# Mutational analysis of a minibinder against a pentatricopeptide repeat protein

The target is a pentatricopeptide repeat-containing protein from Pentapetalae.

Target sequence: MLTFGKKKLIGGVEKLFSDLIKEGLQPDTRAYTELIGAYLKVDRIDKAMETYELMKASGCIPDELTLTIMIRNLESAGRDELSAIIKNDCAQYLDYPNKFLNEVARKYVSS

Starting binder sequence: MSKKMELMISRQKEILPPLVPGDDELHDRIVEEGKKMSFNELLSFTIRLFIAYVEKEERRERNN

The two are predicted to dock like this:
Amino acid sequence: MLTFGKKKLIGGVEKLFSDLIKEGLQPDTRAYTELIGAYLKVDRIDKAMETYELMKASGCIPDELTLTIMIRNLESAGRDELSAIIKNDCAQYLDYPNKFLNEVARKYVSS
Amino acid sequence: MSKKMELMISRQKEILPPLVPGDDELHDRIVEEGKKMSFNELLSFTIRLFIAYVEKEERRERNN
Repeated sequence: MLTFGKKKLIGGVEKLFSDLIKEGLQPDTRAYTELIGAYLKVDRIDKAMETYELMKASGCIPDELTLTIMIRNLESAGRDELSAIIKNDCAQYLDYPNKFLNEVARKYVSS
Repeated sequence: MSKKMELMISRQKEILPPLVPGDDELHDRIVEEGKKMSFNELLSFTIRLFIAYVEKEERRERNN
């Protein structure tokens, strides 16, 4: 359940990010990934997806960390339809997408 | 220090007190370390402070 403090403070983080973009600063892959992680942490999945799409549109390439946190958090939340979108992107951005996807899945199969 | 960097530090200072409550010296130190960072480092660091706050609040809620 999202508390009042978490809702207010994510708004402050959003404002910081928005102000940076308005001033013409370009967030890098790490900054986008941290914001995505923050949204996922407060169960704002649709905002996490919006941020992921903004990341791609701005020219920032999702890396393995970004793709991992998206896939695992979306599946943990029961949003397999969104996770499938991320998995399809892996072939576009990674040199070895099948190896990556096997590694992400290994945690779910108590090897 | 550029006008853009001043804006970013100003925004960080607005959210620090809730994230790190009750420690003005730590707030000042965080701000001073932020002045040494690039824009992206400062943005990432501030977001990580928010995430740490949320994790701390989740632990507190479980212990209630």

All structures and binding effects described here are computed, and only experiments could confirm them.

## Round 1: p.Ile47Tyr

The p.Ile47Tyr variant ranks far worse than its parent, the starting design. Ile47, in the binder's third helix, lies against target Val13, Glu34 and Leu35, whereas the variant cannot be placed reliably. This largely nonpolar site probably lacks room for a phenol ring.

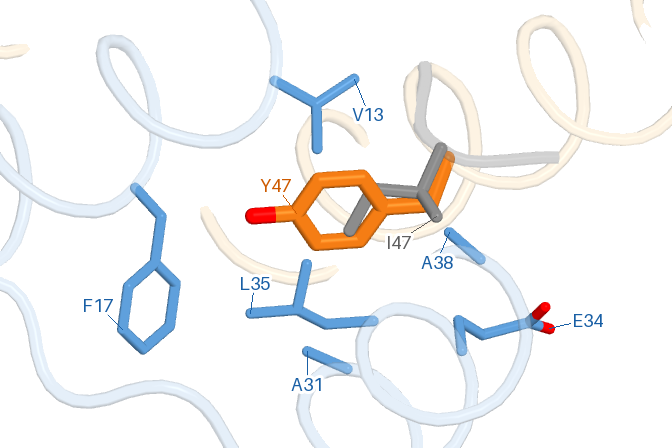
Close-up of p.Ile47Tyr near target Val13, Glu34 and Leu35, with the old side chain gray, the new one orange and target residues blue. The close-ups each come from a single predicted structure, whose polar contacts are dashed; the text follows the consensus of the predictions, so the two can differ.

## Round 2: p.Lys4Asp/p.Leu19Glu/p.Ile47Met/p.Arg48Phe

Predicted affinity is much lower with p.Lys4Asp/p.Leu19Glu/p.Ile47Met/p.Arg48Phe, and the binding mode becomes uncertain. In the parent, Lys4 hydrogen-bonds to the target's Glu23 backbone, Leu19 grazes target Leu9, and Arg48 forms a salt bridge with target Glu34. Removing positive charges beside glutamates could be costly, as could reshaping position 47, but the effects cannot be separated.

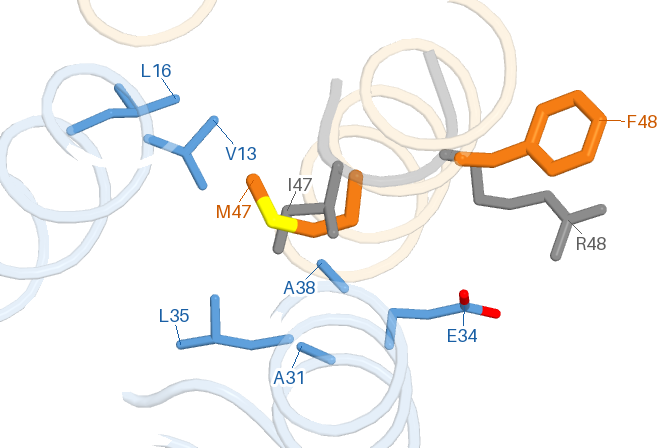
The p.Ile47Met and p.Arg48Phe mutations near target Val13, Glu34 and Leu35.

## Round 3: p.Asn40Ala/p.Leu43Lys/p.Glu61Asp

The p.Asn40Ala/p.Leu43Lys/p.Glu61Asp combination underperforms badly in silico, with no dependable placement. Alanine cannot reproduce the hydrogen bonds from binder Asn40 to the backbone of target Gln26 and Asp28. Lysine brings a charge to where Leu43 meets target Leu16, Phe17, Leu20 and Ala31. Either seems more disruptive than shortening Glu61, which only brushes target Thr3.

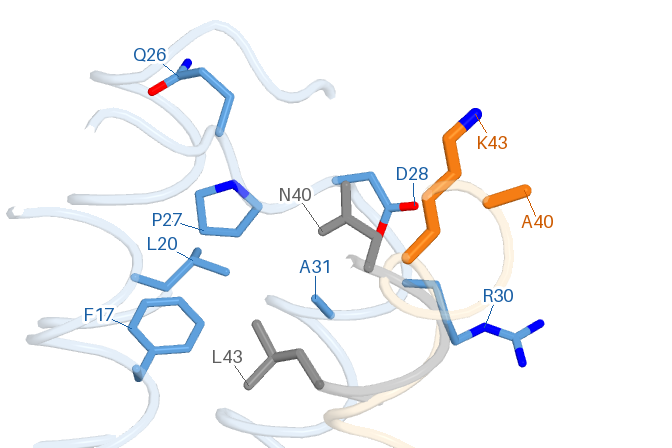
The p.Leu43Lys and p.Asn40Ala mutations, laid onto the parent's pose, near target Phe17, Leu20, Gln26 and Asp28.

## Round 4: p.Ile51Val

With p.Ile51Val, predicted affinity is essentially unchanged. Valine retains isoleucine's contact with target Ala38, suggesting that the extra carbon matters little, although binder Arg48 loses its salt bridge to target Glu34. The parent keeps Ile51.

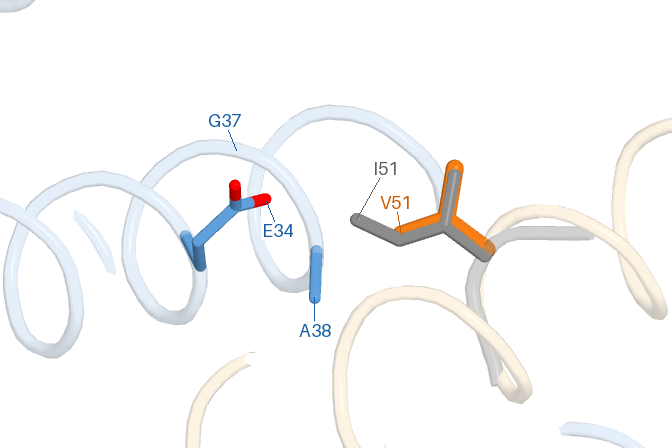
The p.Ile51Val mutation beside target Glu34, Gly37 and Ala38.

## Round 5: p.Ser44Ala

The p.Ser44Ala variant ranks level with the parent. Serine makes only glancing contact with target Arg30, Ala31 and Glu34, while alanine settles against Arg30. Either small residue appears acceptable, and the mutation is not adopted in this round.

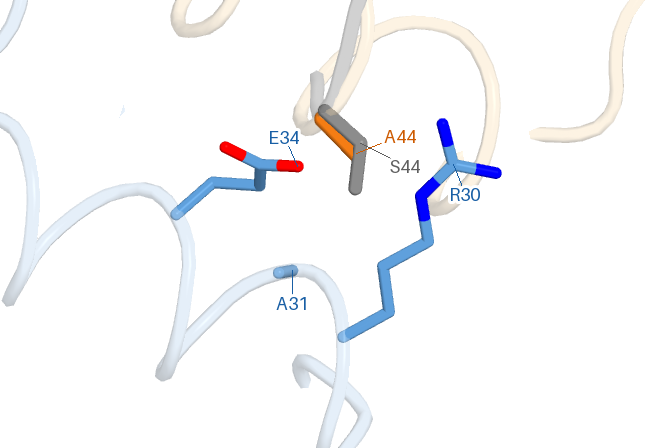
The p.Ser44Ala mutation beside target Arg30, Ala31 and Glu34.

## Round 6: p.Glu55Leu

The p.Glu55Leu mutation is expected to reduce affinity. Binder Glu55 rests against target Lys41, where a negative charge plausibly suits better than a hydrocarbon. The variant's position on the target is uncertain, and the starting design remains the parent.

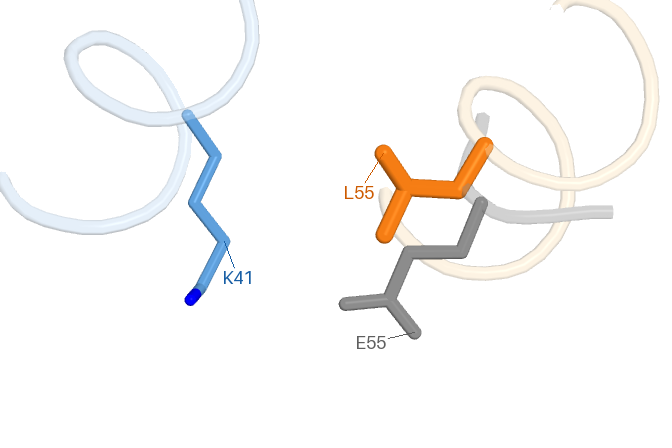
The p.Glu55Leu mutation next to target Lys41.

## Round 7: p.Ile47Tyr/p.Phe50Leu/p.Tyr53Ile/p.Val54Ile

The p.Ile47Tyr/p.Phe50Leu/p.Tyr53Ile/p.Val54Ile variant comes out far behind in the prediction, without a convincing bound arrangement. Binder Phe50 normally spans target Leu9, Ile10, Val13, Ala38 and Val42, while Tyr53 meets Leu9 and Val54 meets Lys6 and Lys41. Leucine might underfill the Phe50 site, but p.Ile47Tyr alone causes a large drop, so the other mutations cannot be judged.

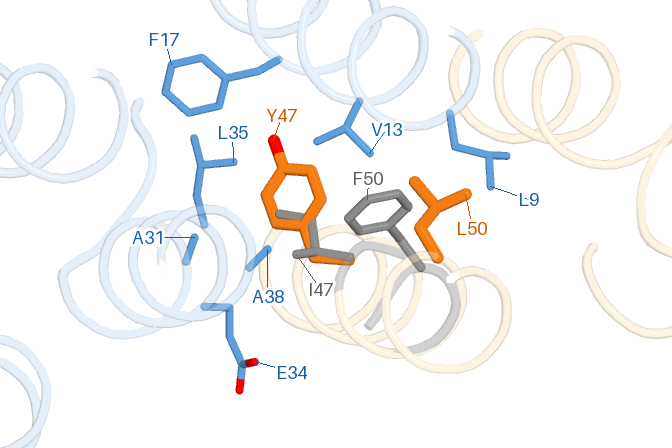
The p.Phe50Leu and p.Ile47Tyr mutations near target Leu9, Val13, Leu35 and Ala38.

## Round 8: p.Leu7Met

The p.Leu7Met mutation is expected to enhance affinity, and this variant becomes the parent. In the first helix, leucine contacts target Glu23; the longer, flexible methionine also reaches Asp19. Elsewhere, binder Tyr53 gains contact with target Lys6 and Val54 with Val42, while Lys4 leaves Leu25. The benefit may reflect both added reach and a subtle resettling of the binder.

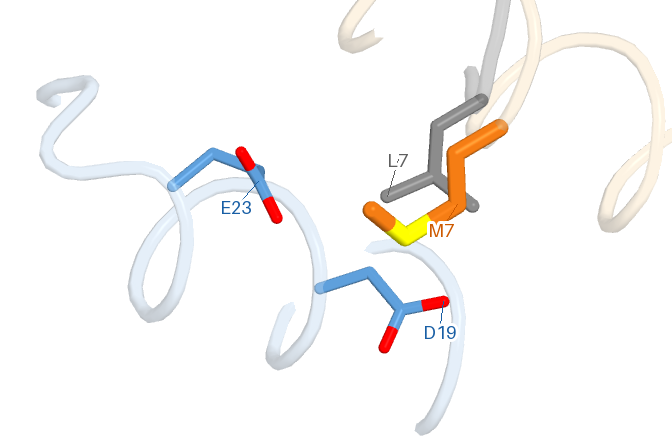
The p.Leu7Met mutation beside target Asp19 and Glu23.

## Round 9: p.Leu49Asn

The p.Leu49Asn variant ranks far worse and has no well-defined position on the target. Leu49 makes no lasting target contact, so the interface offers no explanation. A polar asparagine, which also favors helices less, may disturb the binder's own fold.

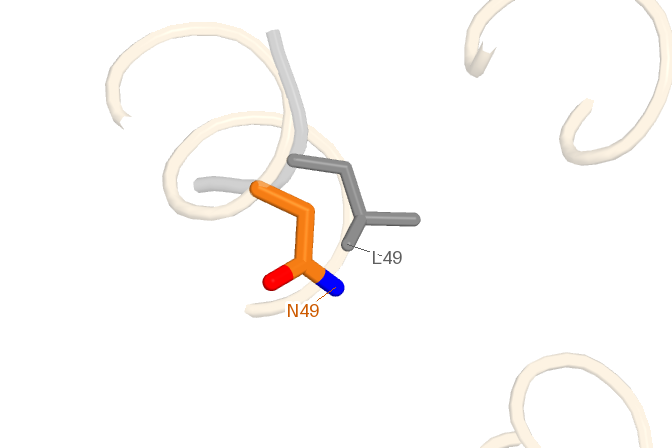
The p.Leu49Asn mutation, with no target residue close enough to draw.

## Round 10: p.Glu6Arg

Predicted affinity falls sharply with p.Glu6Arg, and the modelled complex is unreliable. Binder Glu6 does not engage the target, leaving the result unexplained by contacts. The charge reversal could upset the first helix or the overall electrostatics.

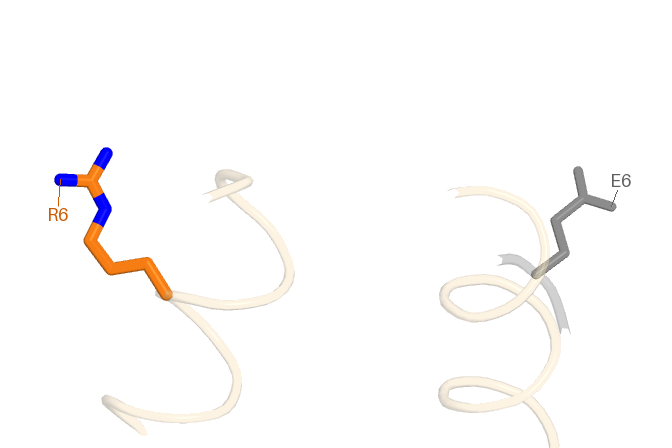
The p.Glu6Arg mutation, laid onto the parent's pose, with no target residue nearby.

## Round 11: p.Ser38Thr/p.Ser44Ala/p.Glu58Asp

The p.Ser38Thr/p.Ser44Ala/p.Glu58Asp variant outperforms the parent in silico and replaces it. Loop position 38 stays off the interface. Position 44 trades the hydrogen bond that serine now makes to target Glu34 for contact with Arg30, and the shorter acid at 58 switches its salt bridge from target Lys41 to Lys6. Binder Lys4 also regains target Leu25. Since p.Ser44Ala was neutral on the starting design, the other mutations may matter more, but neither is tested alone.

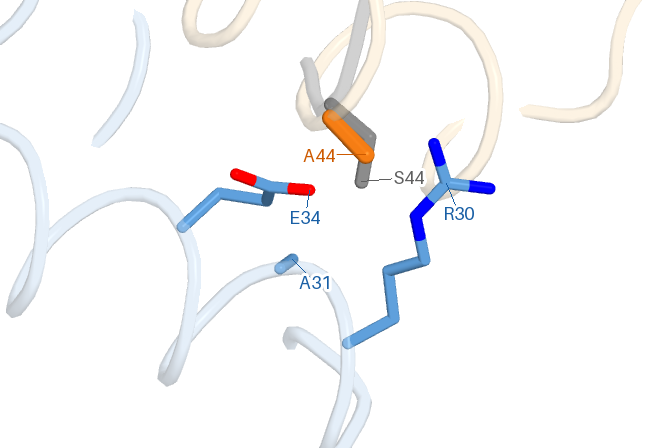
The p.Ser44Ala mutation near target Arg30, Ala31 and Glu34.

## Round 12: p.Glu6Arg/p.Gln12Leu/p.Lys56Ala

The p.Glu6Arg/p.Gln12Leu/p.Lys56Ala combination ranks far worse. None of these positions holds the target before or after, yet contacts along the first helix shift. Binder Lys3 gains a salt bridge to target Glu23 and Met7 reaches Leu20, while Lys4 loses its hydrogen bond, Arg11 leaves Lys15 and Ile15 leaves Gly12. Round 10 suggests that p.Glu6Arg could suffice to cause the drop.

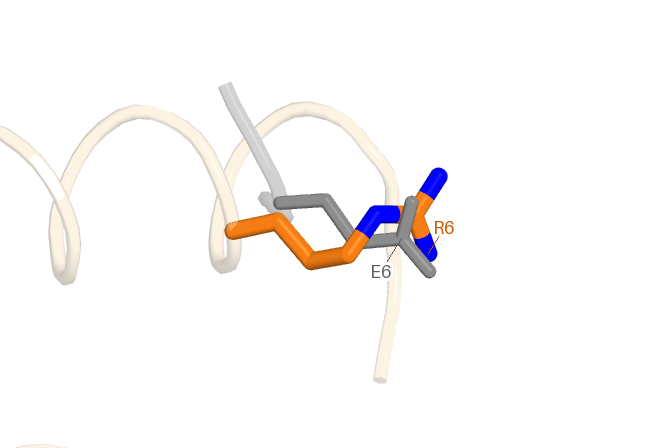
The p.Glu6Arg mutation, with no target residue within drawing range.

## Round 13: p.Pro18Ala

With p.Pro18Ala, predicted affinity is much lower. The proline ring sits against target Leu9, which alanine scarcely reaches. Binder Lys4 loses its hydrogen bond to target Glu23 and Met7 loses contact with that residue, although Arg11, Leu43 and Ile47 find new contacts. Proline may shape the end of the first helix as well as supply nonpolar surface.

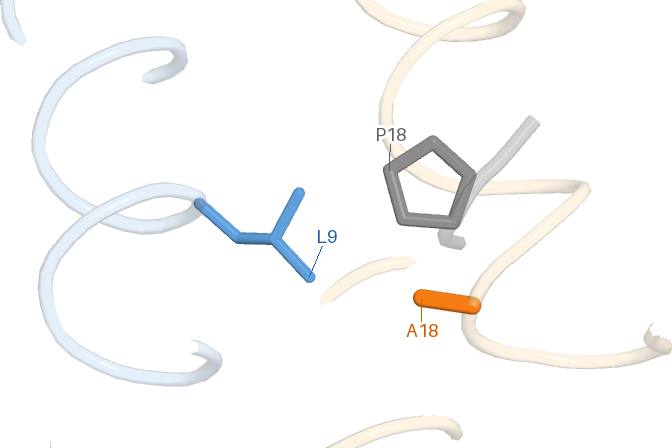
The p.Pro18Ala mutation next to target Leu9.

## Round 14: p.Met8Ala

The p.Met8Ala variant comes out behind in the prediction and is set aside. Methionine covers target Leu16 and Leu20, whereas alanine retains only Leu20. A new contact between binder Leu43 and target Pro27 apparently does not make up for the lost hydrophobic coverage.

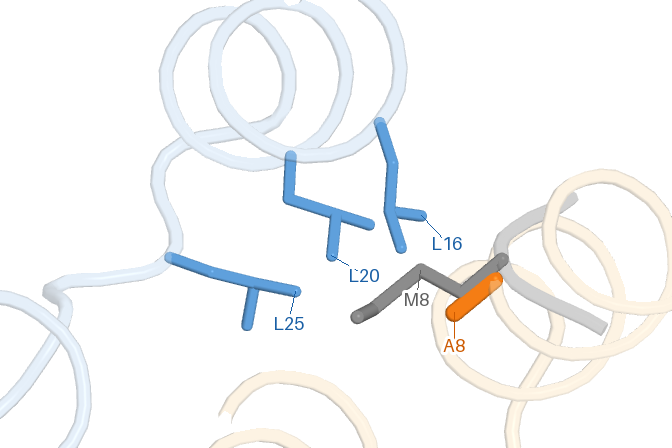
The p.Met8Ala mutation near target Leu16, Leu20 and Leu25.

## Round 15: p.Lys4Ala/p.Arg11Leu/p.Pro17Ala/p.Arg29Glu

Predicted affinity is higher with p.Lys4Ala/p.Arg11Leu/p.Pro17Ala/p.Arg29Glu, and all four mutations enter the parent. Binder Arg11 pairs with target Asp19 but lies close to the like-charged Lys15; leucine instead fits against Gly12, Val13 and Leu16. Ala4 gives up the hydrogen bond to target Glu23, and positions 17 and 29 remain off the interface.

Binder Leu43 and Ile47 gain target Pro27 and Phe17, respectively, while Met7 leaves Glu23, Ile15 leaves Gly12 and Pro18 leaves Leu9. Exchanging charge repulsion for nonpolar contact at position 11 is a plausible source of the gain, though it is not isolated.

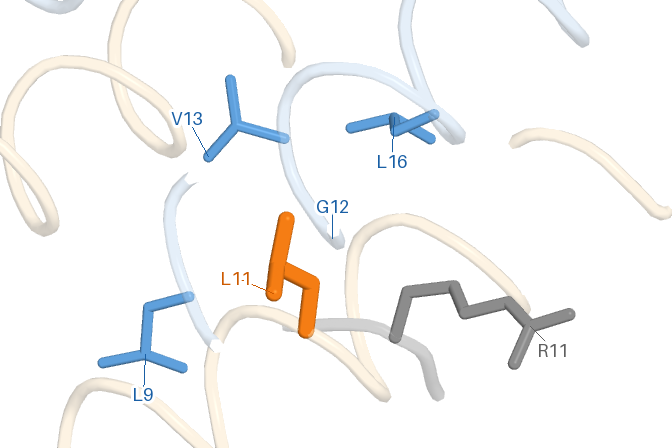
The p.Arg11Leu mutation, with the old binder laid onto the new pose, near target Gly12, Val13 and Leu16.

## Round 16: p.Ile15Thr

The p.Ile15Thr variant underperforms markedly in silico. Both side chains touch target Leu9, so no lost contact accounts for the drop. The smaller, more polar threonine may cover that leucine less well or destabilize the helix.

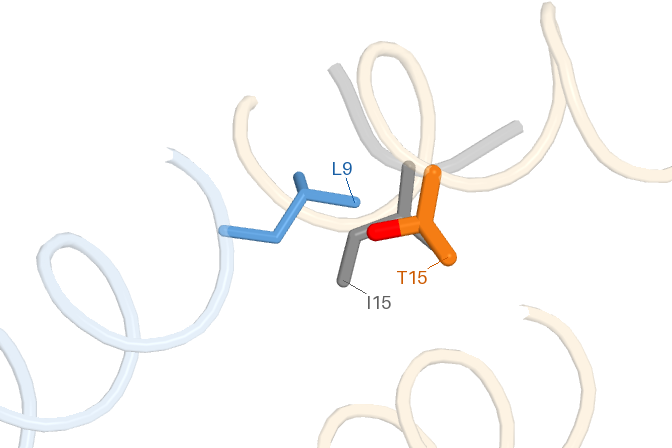
The p.Ile15Thr mutation next to target Leu9.

## Round 17: p.Phe39Asp

The p.Phe39Asp variant ranks better and becomes the parent. Phenylalanine lies against target Leu20 and Leu25, while aspartate only skims Leu25. Binder Lys3 gains contact with target Glu23, and Leu43 loses Leu16. These changes do not readily explain the gain; aspartate may stabilize the start of the third helix, where negative charge is generally favorable.

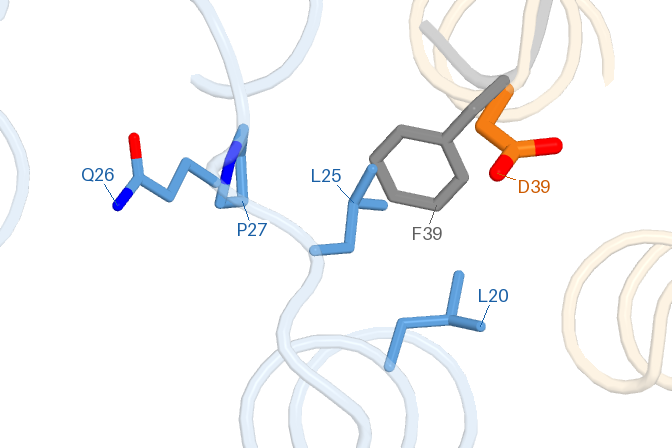
The p.Phe39Asp mutation near target Leu20, Leu25, Gln26 and Pro27.

## Round 18: p.Glu61Phe

The p.Glu61Phe mutation leaves predicted affinity about the same. A salt bridge to target Lys6 gives way to contact with Thr3, apparently an even exchange at the interface edge. The parent keeps Glu61.

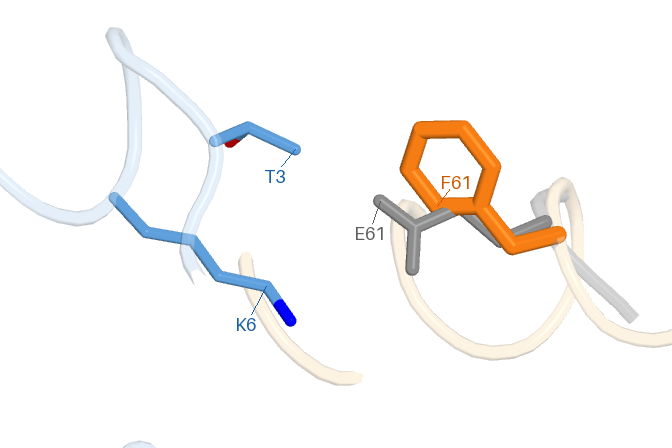
The p.Glu61Phe mutation near target Thr3 and Lys6.

## Final design

The best design is the round 17 variant, which ranks far better than the start and has a confidently predicted interface. It carries p.Lys4Ala/p.Leu7Met/p.Arg11Leu/p.Pro17Ala/p.Arg29Glu/p.Ser38Thr/p.Phe39Asp/p.Ser44Ala/p.Glu58Asp.

Final binder sequence: MSKAMEMMISLQKEILAPLVPGDDELHDEIVEEGKKMTDNELLAFTIRLFIAYVEKEDRRERNN

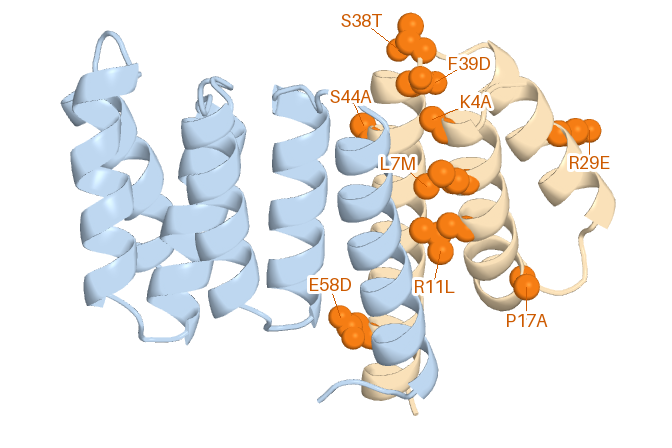
The final complex, with the target pale blue, the binder pale orange and side chains that differ from the start shown as orange spheres.

## What the predictions favor

The predictions favor a hydrophobic face built from two binder helices. Leu43, Ile47 and Phe50 cover the target surface around Val13, Phe17, Leu35 and Ala38, with isoleucine or valine acceptable at 51. Methionines at 7 and 8, Leu11 and Ile15 extend that coverage across target Leu9, Leu16 and Leu20.

Polar residues suit the rim. Binder Asn40 hydrogen-bonds to the target's loop backbone, Lys3 and Arg48 pair with target Glu23 and Glu34, and acids at 55, 58 and 61 meet target Lys41 and Lys6, although the one at 61 is replaceable. Small residues fit at 44, and aspartate is preferred to phenylalanine at 39.

The predictions disfavor tyrosine at 47, alanine at 8 or 18, threonine at 15 and leucine at 55. Lysine at 43 is also suspect, though tested only in combination. Arginine at 6 and asparagine at 49 are best avoided too, even though neither position directly holds the target.